Researcher: The target is the probable Fe(2+)-trafficking protein from Stenotrophomonas maltophilia.

Target sequence: MSRTVFCQYEQRDAEGLDFVPYPGELGQRIFNNIGKQAWAAWLAHQTMLINENRLSPRTPEHRAFLEGELVKFLFEKDAEKPAGFTPEA

Starting minibinder: SKKLEIKIYEKKFFKYEDKIKKSKSIKKIEEYYEKAIDNVFGAFELAKQKDKIKYLKRYYRLNSLYYEQKGKNQ

Backbone model:
């Protein structure tokens, strides 16, 4: 009934989502690489961001901001990714 | 009351979600999507902190439905 993904956020195998939450490449990236528990953690973080920044998610601009924060939270361990984090061949 | 207002937002959200499922017009699907967003975040804003996550889950499932329906009818 469930699918397994290697969750990039948790760095382990985890139960995956049963739906694709975004269009295009970002949606597929999340679906293929983020577990259900990591997704739940993002939802809690998103609620905090909305409250602390007094965002109105009805506003497309604020939803775009939250999309950027989603990528940072799930795929970037630090908000500004140190130069040494990115692999250099 | 906030409880009643939340129930009204929820009913409207599900109404527009269902309209998206049944529509073949991209223009109508976009209209219903924006109305569904307005209602799910209306409920989110009024909900107690412990219940806010529920409405985010509904929003992301709505997104999945919306993009699937748009793709089918382009």
């Amino acid at each position: 009934m469930s699918r397994t993904v290697f969750c990039q956020y948790e760095q382990r195998d985890a139960e995956g989502l049963d739906f694709v939450p975004y269009p295009g490449e970002l949606g597929q990236r999340i679906f293929n690489n983020i577990g259900k528990q990591a997704w739940a953690a993002w939802l809690a973080h998103q609620t905090m961001l909305i409250n602390e920044n007094r965002l109105s998610p009805r506003t497309p601009e604020h939803r775009a901001f939250l999309e950027g924060e989603l990528v940072k939270f799930l795929f970037e361990k630090d908000a500004e990714k140190p130069a040494g984090f990115t692999p250099e061949a | 009351s906030k409880k009643l207002e939340i129930k009204i937002y929820e009913k409207k959200f599900f109404k527009y979600e269902d309209k998206i499922k049944k529509s073949k017009s991209i223009k109508k699907i976009e209209e219903y999507y924006e109305k569904a967003i307005d209602n799910v975040f209306g409920a989110f804003e009024l909900a107690k902190q412990k219940d806010k996550i529920k409405y985010l889950k509904r929003y992301y499932r709505l997104n999945s439905l919306y993009y699937e329906q748009k793709g089918k009818n382009q």

All structures and binding effects here are computed, not measured.

Binder Glu34 forms a salt bridge with target Arg63, Phe41 rests on target Pro57, and Ser64 touches target Phe19 and hydrogen-bonds to the Val20 backbone. Do glutamine in place of Glu34, glutamate in place of Phe41 and valine in place of Ser64 strengthen the binder's hold?

Modeller: No, predicted binding gets weaker, so the starting design remains the incumbent. Gln34 only grazes target Arg58, Glu41 lies along target Ser56, Pro57 and Arg58, hydrogen-bonding to Ser56, and Val64 meets target Tyr22. Binder positions 34 and 45 both lose salt bridges. That may contribute, as may removing the aromatic ring from the proline, but no change is isolated.

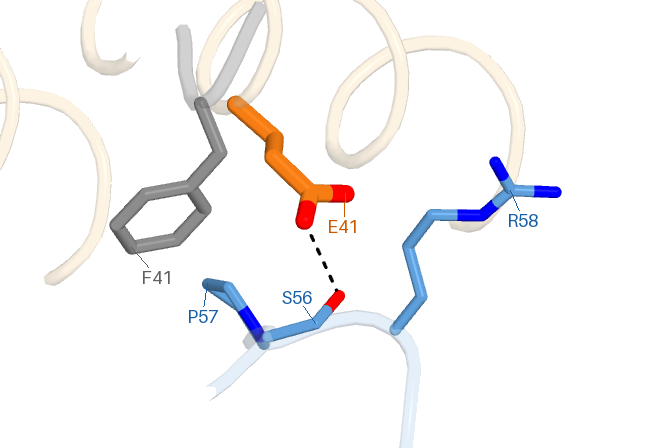
Glutamate in place of binder Phe41 near target Ser56, Pro57 and Arg58, with the old side chain gray, the new one orange and target residues blue. In every panel, a dashed line is a polar contact in that particular model; the discussion ignores those that don't recur across predictions.

Researcher: Binder Lys52 lies against target Thr47. Does leucine in place of Lys52 reduce affinity?

Modeller: No, predicted affinity increases, and this candidate becomes the incumbent. Leu52 keeps that contact, and binder Asp38 gains a backbone hydrogen bond to target Arg58. Leucine may suit the threonine's methyl group without bringing a charge into the interface.

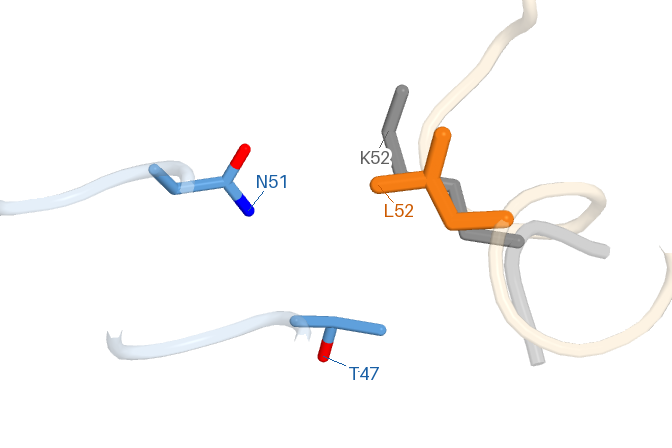
Leucine in place of binder Lys52, with target Thr47 and Asn51.

Researcher: Binder Lys24 has no stable target contact, Phe44 touches target Ile50 and Pro57, and Gln49 hydrogen-bonds to target Asn51. Do threonine in place of Lys24, alanine in place of Phe44 and asparagine in place of Gln49 make the binder stickier?

Modeller: No, it is predicted to be about equally sticky, and the incumbent stays. Thr24 and Ala44 make no lasting contact, while Asn49 keeps the hydrogen bond. Binder Leu52 now reaches target Ile50, perhaps offsetting the missing ring.

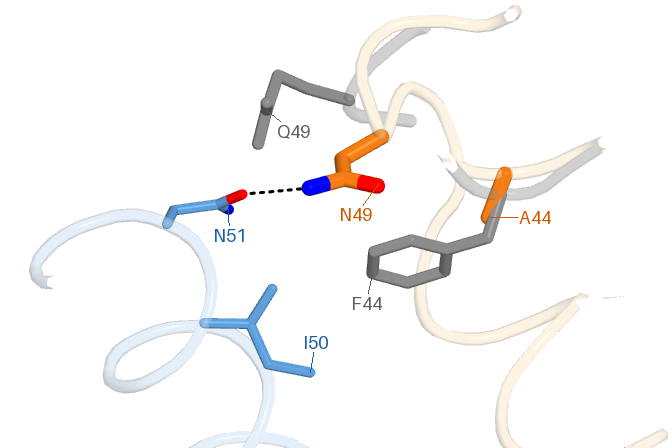
Asparagine in place of binder Gln49 and alanine in place of Phe44, with target Ile50 and Asn51 and the old binder overlaid on the new pose.

Researcher: I'm thinking about lysine in place of Gln49, proline in place of Tyr60 and glycine in place of Ser64. Gln49 bonds to target Asn51, and Ser64 brushes target Phe19 and Val20. Tyr60 nestles among target Phe19, Pro21, Tyr22, Trp39, Leu43 and Gln46, hydrogen-bonding to Trp42 and Gln46. Worth it?

Modeller: Probably not; binding is predicted to fall sharply, and the changes are dropped. No reliable bound arrangement emerges. Proline is the likeliest cause, since it removes a well-embedded ring and tends to disrupt helices, but the other changes may share the blame.

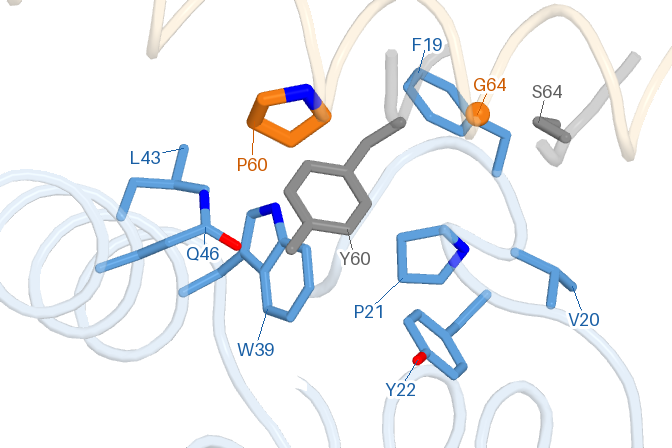
Proline in place of binder Tyr60 and glycine in place of Ser64, with target residues including Phe19, Tyr22, Trp39 and Gln46.

Researcher: Binder Phe44 touches target Ile50 and Pro57. How does a candidate with tyrosine in place of Phe44 compare with the incumbent in affinity?

Modeller: It is predicted to outperform the incumbent by a wide margin, and replaces it. Tyr44 rests on target Ile50, while binder Gln49 loses its bond to target Asn51. A hydroxyl might suit a partly exposed ring, but no new hydrogen bond to the target appears, and the contacts don't explain so large a gain.

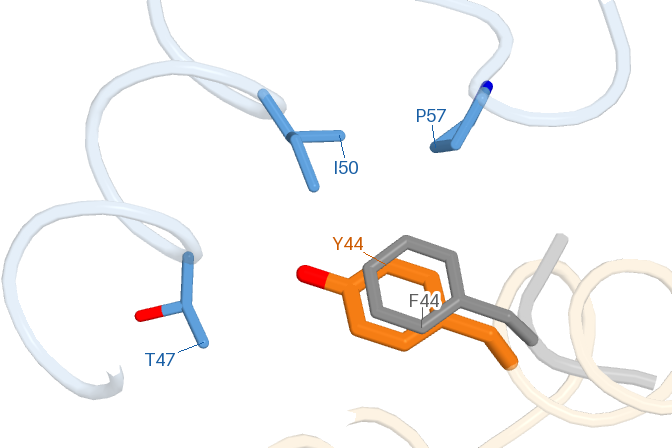
Tyrosine in place of binder Phe44, with target Thr47, Ile50 and Pro57.

Researcher: Binder Glu68, in the third helix, has no regular partner on the target. Lysine in place of Glu68: good idea or bad idea for binding?

Modeller: Neither, really. Predicted binding holds steady, so Glu68 stays. Lys68 finds no partner either, which may be why reversing the charge matters little despite some contact shifts elsewhere.

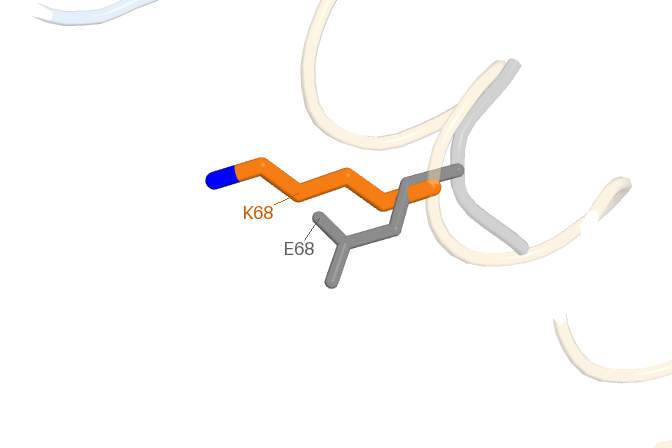
Lysine in place of binder Glu68, with no target residue close enough to draw.

Researcher: Binder Ser23 sits in a loop without lasting target contact. Does alanine in place of Ser23 strengthen the hold?

Modeller: No, modelled binding stays roughly where it was, and the incumbent stands. Ala23 doesn't engage the target either, so the hydroxyl seems dispensable.

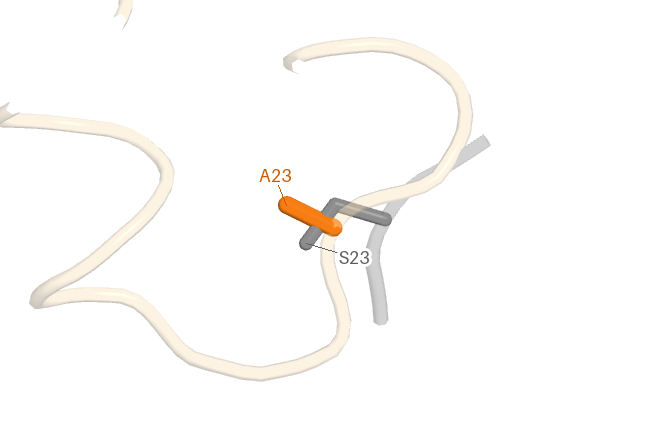
Alanine in place of binder Ser23, with no target residue in drawing range.

Researcher: Binder Leu56 presses against target Leu43 and Gln46. Does threonine in place of Leu56 reduce affinity?

Modeller: Yes, predicted affinity decreases greatly, so Leu56 stays. This candidate cannot be placed on the target with confidence, leaving no contacts to interpret. Threonine branches right beside the backbone, which may unsettle the helix or its fit.

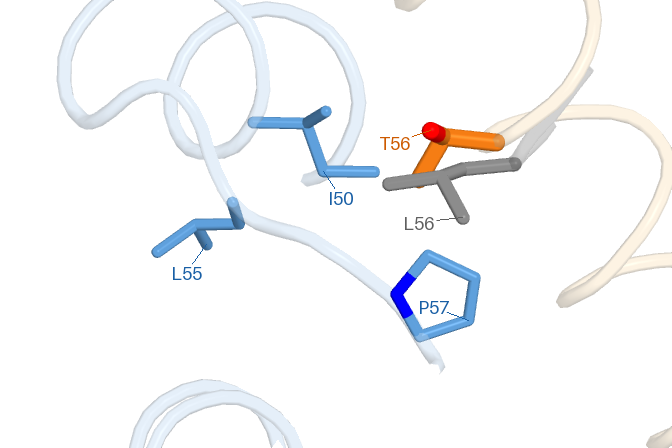
Threonine in place of binder Leu56, with target Ile50, Leu55 and Pro57 and the old binder overlaid on the new pose.

Researcher: Binder Tyr33, Lys48 and Gly71 all lack stable target contacts. Do lysine in place of Tyr33, proline in place of Lys48 and leucine in place of Gly71 make it stickier?

Modeller: Yes, it is predicted to be stickier, and all three enter the incumbent. None engages the target directly, but binder Glu45 now lies against target Arg58, and binder Asn63 and Tyr66 against target Pro23, while some other contacts fade. Proline may stiffen its loop, and leucine favors a helix more than glycine does, though no single change can take the credit.

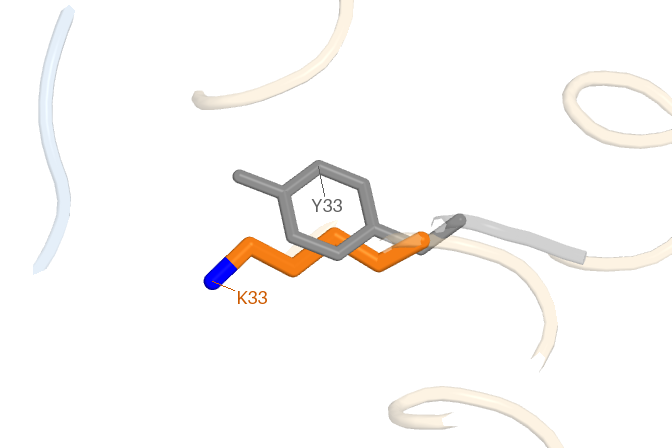
Lysine in place of binder Tyr33, with no target residue near enough to show.

Researcher: I'm considering aspartate in place of binder Tyr59, which leans on target Arg63. Worth it?

Modeller: Probably not; a large fall in binding is predicted, so Tyr59 stays. Asp59 forms a salt bridge with target Arg63, but binder Glu34 loses its own. The binder seems to trade one bridge for another while giving up a broad aromatic surface for the arginine to lie on.

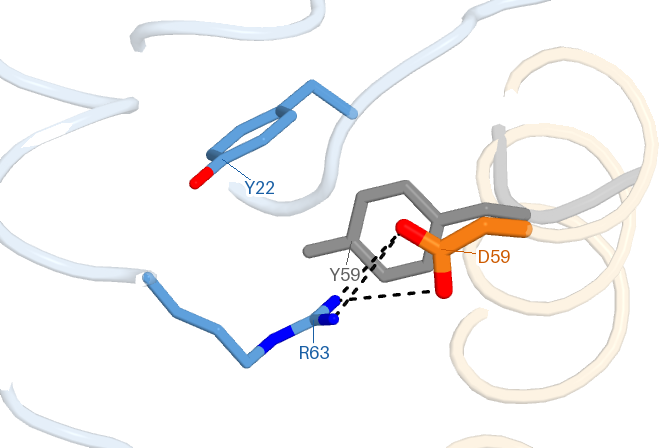
Aspartate in place of binder Tyr59, with target Tyr22 and Arg63.

Researcher: Binder Leu56 still touches target Leu43 and Gln46. How does serine in place of Leu56 compare with the incumbent in affinity?

Modeller: It matches the incumbent closely in predicted affinity and is not adopted. Ser56 only skims those residues, so lost bulk alone cannot explain the threonine result. Serine is unbranched, which fits the branching idea, although the two changes are made on different incumbents.

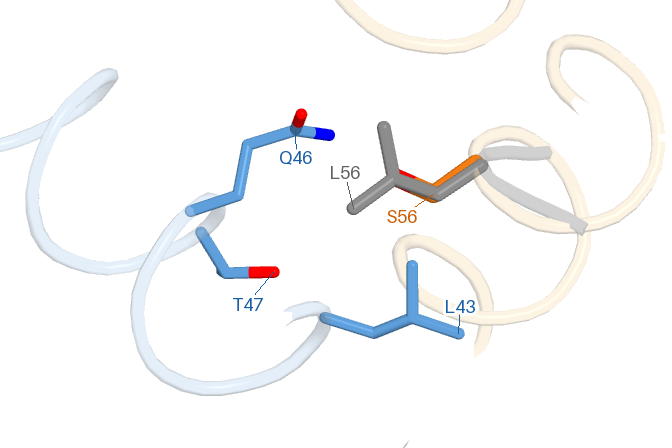
Serine in place of binder Leu56, with target Leu43, Gln46 and Thr47.

Researcher: Binder Asp38 holds target Arg58 through a salt bridge and a backbone hydrogen bond. Glutamate in place of Asp38: good idea or bad idea?

Modeller: Bad idea by the prediction; binding drops, and Asp38 stays. Glu38 keeps the bridge and rests against the arginine, but the backbone bond goes, as does binder Glu45's hydrogen bond to target Ser56. The longer side chain may fit this target loop less neatly despite having the same charge.

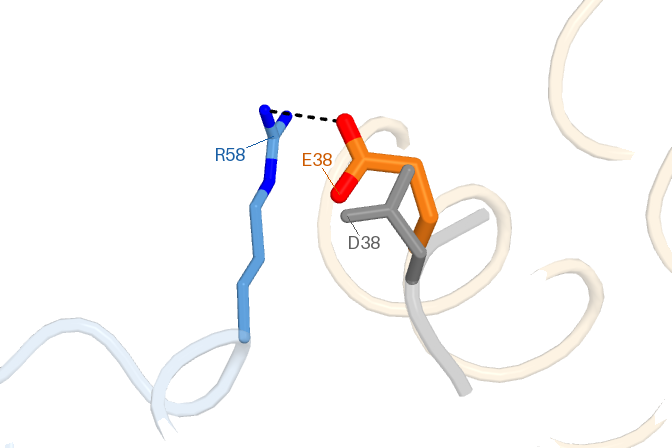
Glutamate in place of binder Asp38, with target Arg58.

Researcher: Binder Lys24 has no target partner, Tyr44 rests on target Ile50, and Ser64 hydrogen-bonds to the target's Val20 backbone. Do threonine in place of Lys24, alanine in place of Tyr44 and glycine in place of Ser64 strengthen the hold?

Modeller: No, computed binding gets weaker, and the incumbent stands. Thr24 and Ala44 make no stable contact, while Gly64 bonds to Val20 backbone to backbone. Losing the tyrosine is a plausible cause, given its earlier benefit, but this candidate doesn't separate the changes.

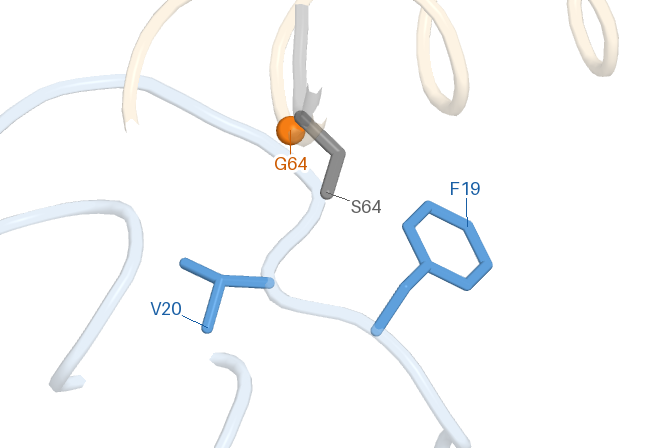
Glycine in place of binder Ser64, with target Phe19 and Val20.

Researcher: Given that hydrogen bond from binder Ser64 to target Val20, does isoleucine in place of Ser64 reduce affinity?

Modeller: No, predicted affinity seems steady, and Ser64 is retained. Ile64 lies against target Pro21, Tyr22 and Pro23, so nonpolar contact may compensate for the lost bond.

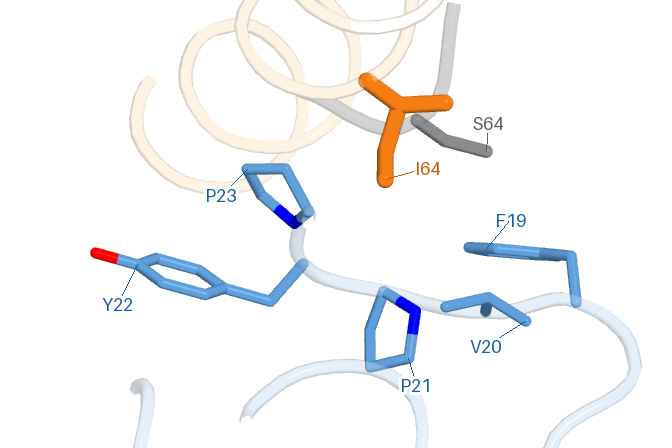
Isoleucine in place of binder Ser64, with target Phe19 through Pro23.

Researcher: Which design comes out best overall?

Modeller: The one with lysine in place of Tyr33, tyrosine in place of Phe44, proline in place of Lys48, leucine in place of Lys52 and leucine in place of Gly71. It is predicted to bind far better than the start, with a confidently modelled interface.

Final sequence: SKKLEIKIYEKKFFKYEDKIKKSKSIKKIEEYKEKAIDNVFGAYELAPQKDLIKYLKRYYRLNSLYYEQKLKNQ

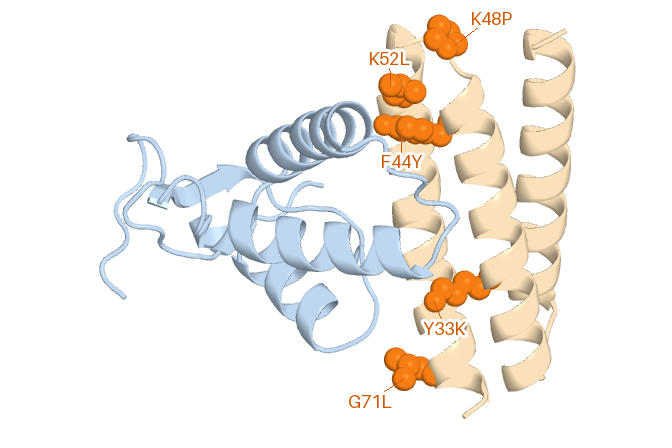
The final complex, with the target pale blue, the binder pale orange and side chains that differ from the start as orange spheres.

Researcher: What does this target want from a binder?

Modeller: The predictions favor an interface built on the binder's second and third helices. Acidic Glu34, Asp38 and Glu45 pair with target Arg63 and Arg58, with the shorter aspartate preferred at 38. Binder rings cover nearby surfaces: Phe41 on target Pro57, Tyr59 on target Arg63, and Tyr44, much preferred to phenylalanine, on target Ile50. Binder Tyr60 looks like the anchor, combining a ring among target Phe19, Tyr22 and Trp39 with hydrogen bonds to Trp42 and Gln46, though it is never changed alone.

The predictions also favor leucine over lysine at binder position 52, and Lys33, Pro48 and Leu71 as a group. They tolerate serine at 56 and isoleucine at 64. They argue against threonine at 56, against trading Tyr59's ring for aspartate even with an arginine opposite, and, less certainly, against glutamate at 41 and proline at 60.